Doc, the death on curing protein, is the toxin of a bacterial toxin–antitoxin pair. The site considered here is largely helical, with a small contribution from a strand, and mixes hydrophobic and charged side chains.

Target sequence: MIKIIWTEPAISDLEKIRSYIAQDSEVYAAALILELFQSVDQLEHFPQSGRIVPELNQEDTREVIVGNYRVIYDFIDLKIRILGILHGAQNFQISRLR

The binder is a nanobody of 118 residues, starting from this sequence: EVQLVESGGGLVQPGGSLRLSCAASDYIFRFDIMGWYRQAPGKGREFVAAISNDGGTAYADSVKGRFTISRDNSKNTVYLQMNSLRAEDTAVYYCAAVDIVYGPRIYWGQGTQVTVSS

The predicted pose of the binder on its target:
Amino acid sequence: MIKIIWTEPAISDLEKIRSYIAQDSEVYAAALILELFQSVDQLEHFPQSGRIVPELNQEDTREVIVGNYRVIYDFIDLKIRILGILHGAQNFQISRLR
Amino acid sequence: EVQLVESGGGLVQPGGSLRLSCAASDYIFRFDIMGWYRQAPGKGREFVAAISNDGGTAYADSVKGRFTISRDNSKNTVYLQMNSLRAEDTAVYYCAAVDIVYGPRIYWGQGTQVTVSS
Repeated sequence: MIKIIWTEPAISDLEKIRSYIAQDSEVYAAALILELFQSVDQLEHFPQSGRIVPELNQEDTREVIVGNYRVIYDFIDLKIRILGILHGAQNFQISRLR
Repeated sequence: EVQLVESGGGLVQPGGSLRLSCAASDYIFRFDIMGWYRQAPGKGREFVAAISNDGGTAYADSVKGRFTISRDNSKNTVYLQMNSLRAEDTAVYYCAAVDIVYGPRIYWGQGTQVTVSS
């Protein structure tokens, strides 16, 4: 059975994203968080469904896109480790808010 | 161990109403987000509605104006009021709950069948 492990950096990213988005829209924050977790949960069944992270170009390190966020994970030895949740190139709005 | 138990499904005529309930074995304010997904035979699981512990709600476009999600913390229960039901609403409805801090983890109920037919 494939095991999903959340690393501490990924948990911290998740809390920051929830807090940041809720400032603008609690409605969108709720839907996004639920979709993040649903998408990660699906990796148990489809561990290689994410695309290879282009910055790394390594087969074992992949990402899934949820809204404007990149969920970065690896799949090694039947374990999925959630490594971080980043604003990708698609997260253009967050760059404008700096 | 968290348990989510859905109830309130059944057979209903088009245009009818049902109210689904999801009872949690733990205090529901522990969960940052609760919501409903549905799955029709041969299809993927589809988002229906979500509610945050701060009261924010979100709905899929296909159910806006017909479905209302709500919560009652004193009963540890989340509800989905479904009005103006259509044949395309026929599915197994799953309750979901997300714990960000102490998980992070999503929990799923076993599902309750909703069938809309004449």

Residues are numbered sequentially along each chain, without an antibody numbering scheme. Each candidate is made from the best design so far, called the template. All structures, gains and losses described here are computed estimates rather than measurements.

When R105L is put into the binder's CDR3, predicted affinity for the target falls. The arginine only grazes target F37, and the leucine variant cannot be placed reliably on the target, so contacts do not explain the loss. The starting design remains the template.

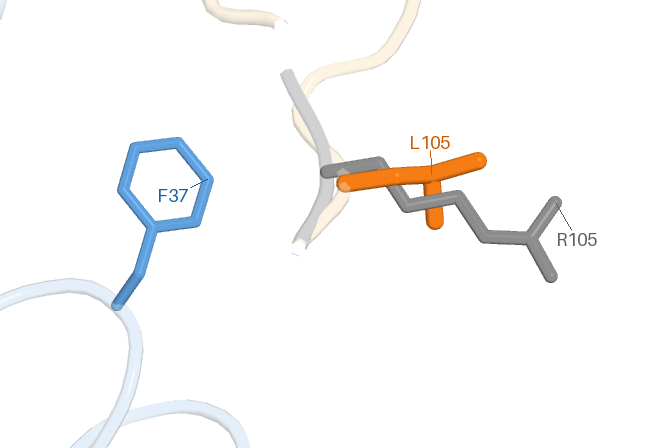
R105L near target F37, with the old side chain in gray, the new one in orange and the target in blue. These views use one predicted model apiece and draw its polar contacts as dashes; the description keeps to bonds found in a majority of the models.

With D54E in CDR2 and I106M in CDR3, modelled affinity is higher than the template's. Binder position 54 still holds a negative charge near target E26. At 106, isoleucine lies against target F37 and D41, whereas methionine keeps only F37. Its flexible chain may suit the aromatic ring, but the edits cannot be credited separately. Both are carried forward.

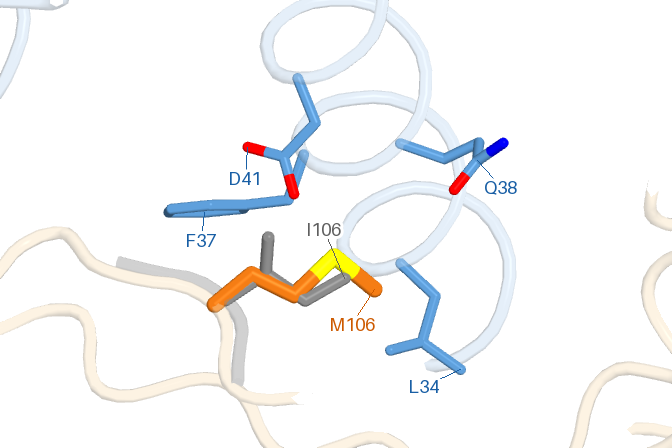
I106M beside target L34, F37, Q38 and D41.

The effect of S52N in CDR2 with P104E in CDR3 is a large drop in predicted binding. The serine merely brushes target E26 and A30, but the proline rests on a hydrophobic patch of target W6, I11, L14 and F37. A carboxylate would plausibly be costly there, although no dependable structure emerges to show it. Neither edit is kept.

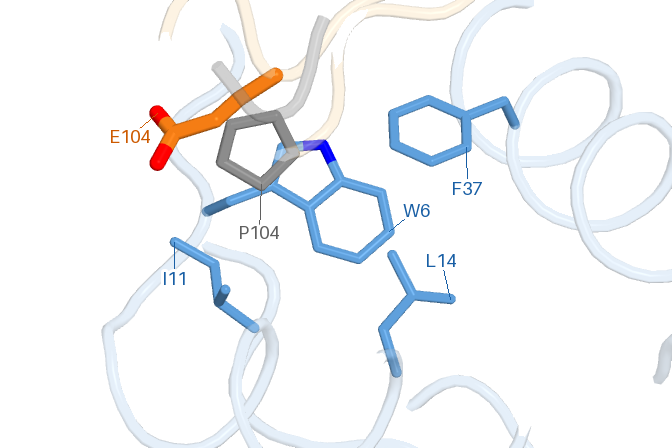
P104E beside target W6, I11, L14 and F37.

I33V, in the binder's CDR1, is a predicted gain for binding. Valine meets the same target residues as isoleucine, A30, I33 and L34, while binder A58 loses its contact with target A31. The smaller branched side chain may fit the helix more comfortably, though the contacts give no clear reason. This candidate becomes the template.

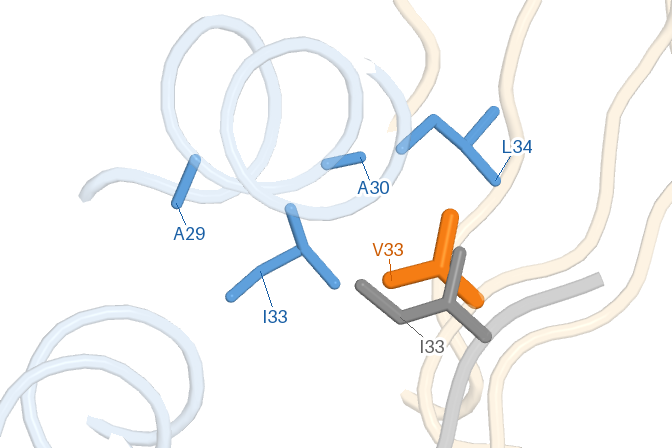
Binder I33V beside target A29, A30, I33 and L34.

Consider D32Y, S52T and V101L, one edit in each CDR, which together improve computed binding. Binder position 32 gives up a salt bridge with target R18 for a ring that spreads over target R18, A29, A30 and I33, with a hydrogen bond to the backbone of A30. Threonine packs against target E26 and hydrogen bonds to it, where serine hardly made contact. Leucine reaches target E15, whereas valine had no steady partner.

In the binder's framework, Y37 leaves target L34 and E35 for a hydrogen bond to Q38. Broader packing in the loops probably outweighs the lost ion pair, and all three edits enter the template.

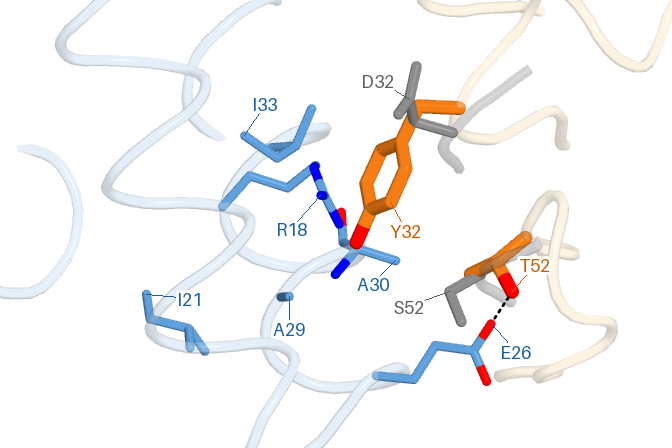
D32Y and S52T beside target R18, I21, E26, A29, A30 and I33.

The I100E variant is predicted to bind far less strongly than the template. This CDR3 isoleucine sits among target L14, R18 and I33. Glutamate keeps L14 and forms a salt bridge with R18, but loses the target's I33. The ion pair apparently cannot repay the cost of drawing a charge out of water into hydrophobic surroundings. Isoleucine stays.

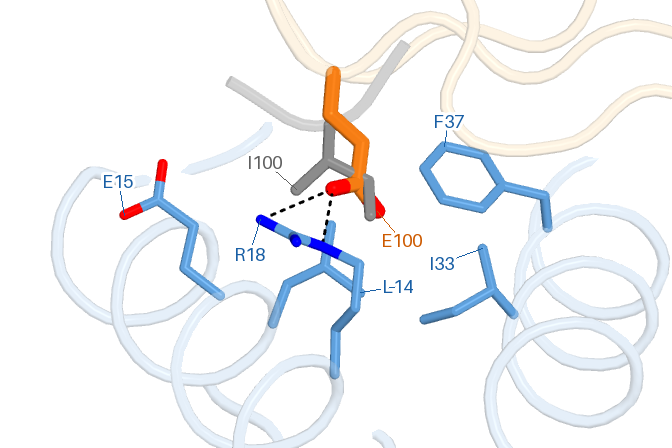
I100E beside target L14, E15, R18, I33 and F37.

When E54G is put into CDR2, expected affinity falls. Side-chain packing against target E26 gives way to a backbone hydrogen bond with it, and binder L101 loses target E15. Removing an acid beside another acid looks attractive, but lost packing or a looser loop may cost more. The template keeps its glutamate.

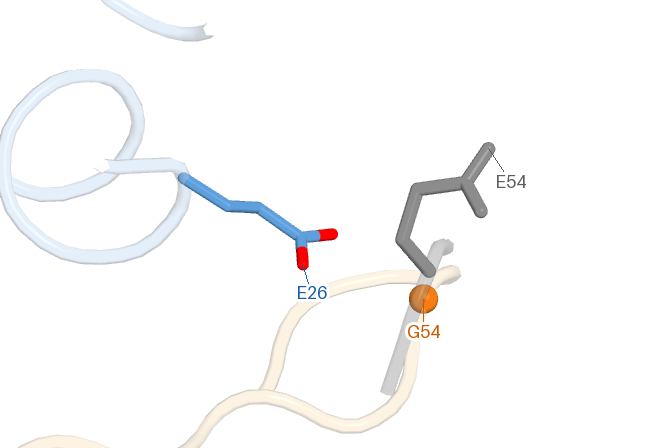
E54G beside target E26.

For the candidate carrying Y32R and R105K, computed affinity is far lower than the template's. Arginine at 32 pairs with target E15 but lies against the like-charged R18, and the tyrosine's hold on target A29, A30 and I33 is gone. Lysine at 105 remains at the fringe of target F37, which makes position 32 the likelier cause. Both edits are dropped.

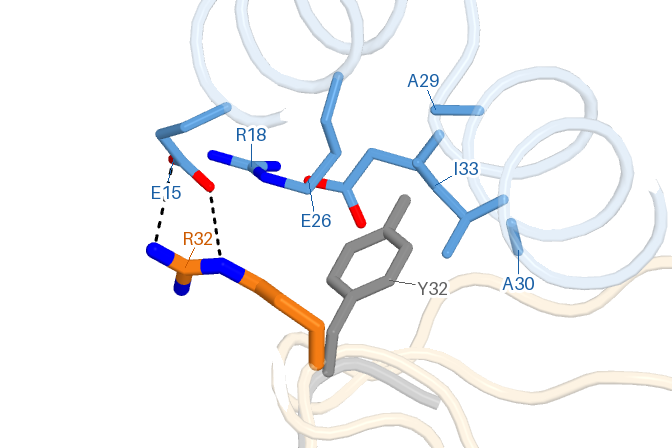
Y32R beside target E15, R18, E26, A29, A30 and I33.

The effect of P104D is a sharp reduction in modelled binding. Aspartate retains target I11 and F37 but loses W6, and binder T52 parts from target E26. Together with the earlier glutamate candidate, this suggests that the patch tolerates acids poorly, and proline's rigidity may also support the loop. Proline is retained.

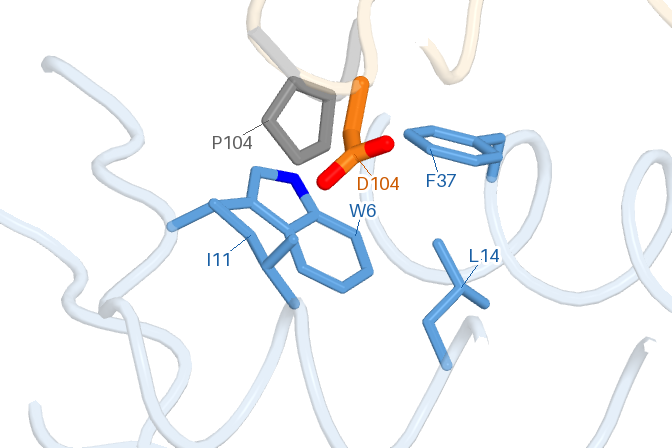
P104D beside target W6, I11, L14 and F37.

Y32T with the CDR3 edit D99K amounts to a large predicted loss. Threonine only skims target R18, providing neither the ring's packing nor its hydrogen bond, and binder I100 loses target R18 and I33. Binder position 99 scarcely meets target F37 with either charge. The missing ring is the more evident explanation, though the charge reversal may contribute. The template stands.

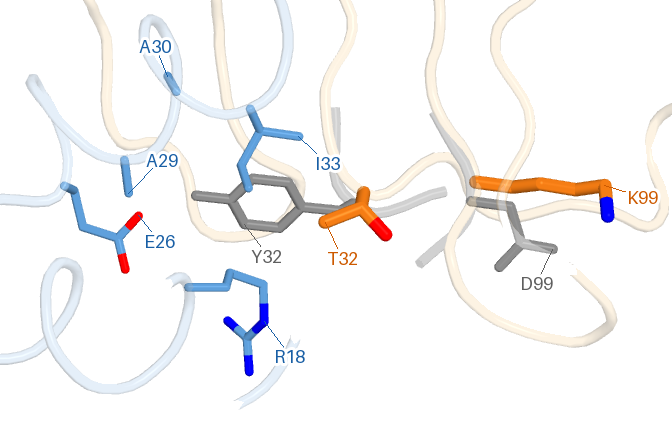
Y32T and D99K with target R18, E26, A29, A30 and I33.

Consider V33I, G56F and L101P, which together greatly worsen computed binding. The restored isoleucine adds contact with target I33, and phenylalanine in CDR2 settles against target E26, which glycine only brushed. However, binder T52 loses its hold on E26, and proline at 101 gives up target E15. Crowding in CDR2 or a constrained CDR3 could be responsible. None of the edits is kept.

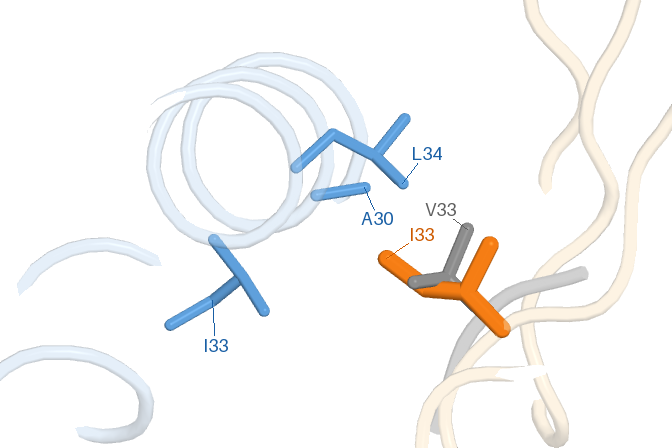
Binder V33I beside target A30, I33 and L34.

The candidate with V98I, D99L and L101I, all in CDR3, is expected to bind much more weakly than the template. Isoleucine at 98 adds target L34 to valine's contacts with I33 and F37, but the new residues at 99 and 101 find no steady partner. Binder I100 also loses target R18 and I33, suggesting that the loop sits less well despite its added hydrophobicity. The candidate is set aside.

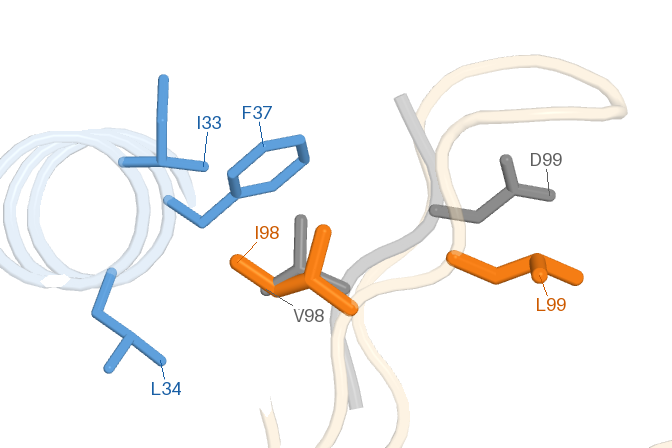
V98I and D99L with target I33, L34 and F37.

When T52L and V98P are put into the binder, predicted affinity falls steeply. Leucine covers target E26, V27 and A30, but its side chain cannot replace threonine's hydrogen bond to E26. Proline adds target L34, yet removes a backbone amide hydrogen and may strain the base of CDR3. Either edit could be responsible, and neither is carried forward.

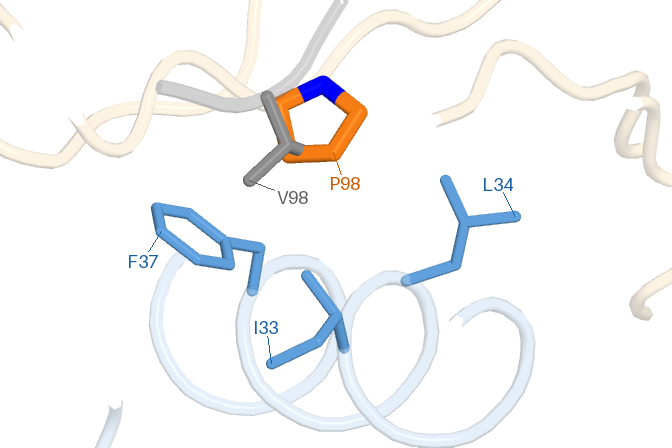
V98P beside target I33, L34 and F37.

With F31L, Y32D and T52S, modelled affinity is lower than the template's. Position 31 in CDR1 makes no lasting target contact before or after. Serine keeps the hydrogen bond to target E26 without threonine's packing, while aspartate hardly reaches target R18 and abandons the tyrosine's other partners. Reduced packing is a plausible cause, and the template is unchanged.

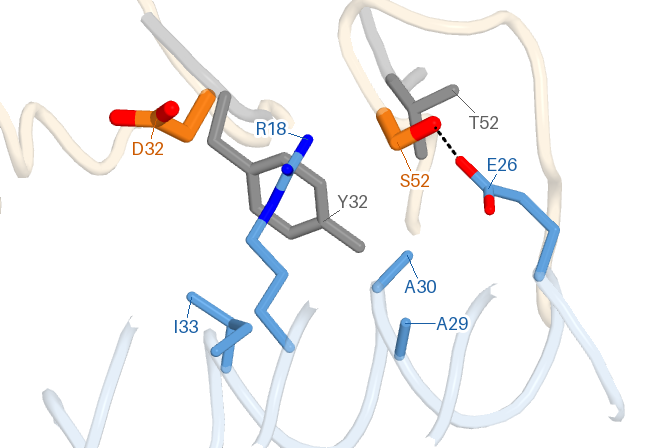
Y32D and T52S with target R18, E26, A29, A30 and I33.

The effect of T57I in CDR2 with R105G in CDR3 is an improvement in predicted binding. Both positions stay peripheral, just grazing target V27 and F37 respectively. Elsewhere, binder Y32 gains packing and a hydrogen bond with target E26, while binder V33 loses target A30 and binder P104 loses target F37. The benefit may come indirectly, through how the loops settle. Both edits join the template.

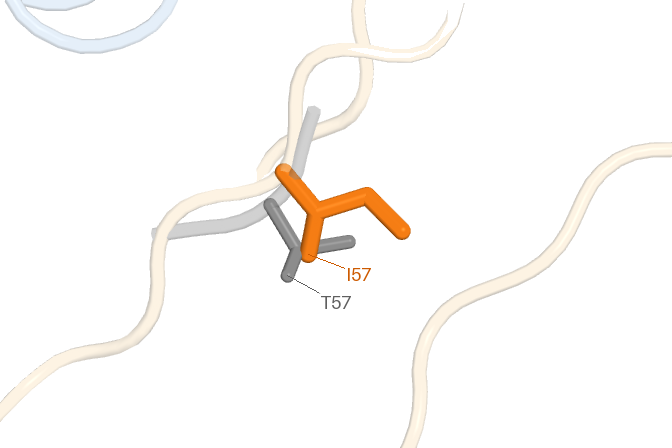
T57I, with no target residue close enough to be drawn.

The variant combining Y32D, L101V and M106I is computed to bind far less strongly than the template. Aspartate recovers the salt bridge with target R18 but forfeits the tyrosine's packing and its hydrogen bonds to target E26 and A30. Valine still meets target E15, and isoleucine adds target D41 to F37 and Q38. The contacts point mainly to position 32, without isolating it. These edits are discarded.

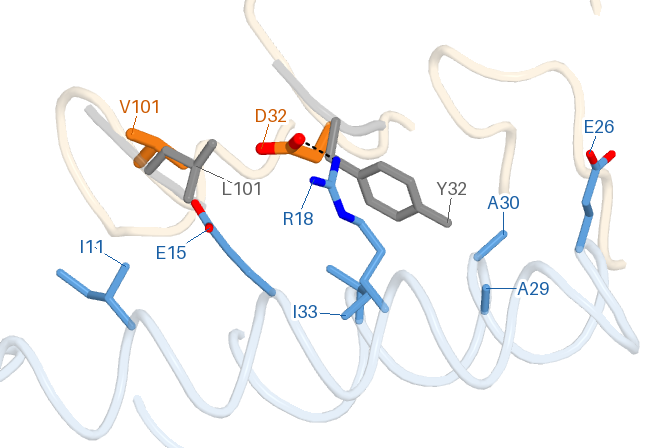
Y32D and L101V with target I11, E15, R18, E26, A29, A30 and I33.

The best design overall carries D32Y, I33V, S52T, D54E, T57I, V101L, R105G and I106M. It is predicted to bind far better than the starting nanobody, and its interface is modelled with confidence.

Final sequence: EVQLVESGGGLVQPGGSLRLSCAASDYIFRFYVMGWYRQAPGKGREFVAAITNEGGIAYADSVKGRFTISRDNSKNTVYLQMNSLRAEDTAVYYCAAVDILYGPGMYWGQGTQVTVSS

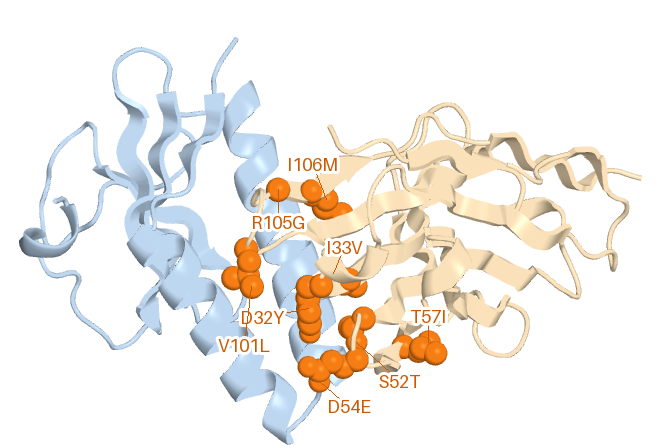
The final complex, with the target in pale blue, the binder in pale orange and the side chains that differ from the start as orange spheres.

Against this target, the predictions favor close packing supported by hydrogen bonds. In CDR1, they favor tyrosine at 32, spanning target R18, E26, A30 and I33, and a compact valine at 33 against target L34. In CDR2, they favor a small hydroxyl-bearing threonine at 52 and glutamate over glycine at 54, both meeting target E26. Framework Y37 supplies a hydrogen bond to target Q38.

CDR3 fares best with nonpolar contacts: V98 on target I33 and F37, I100 on target L14, R18 and I33, L101 on target E15, P104 on target W6 and I11, and M106 on target F37 and Q38. The preferences at binder positions 33, 54, 100 and 104 have support from single edits, while the others rest on grouped edits or contacts alone. The predictions argue against acids at 100 or 104, against giving up the tyrosine at 32, and against trading established packing for a salt bridge.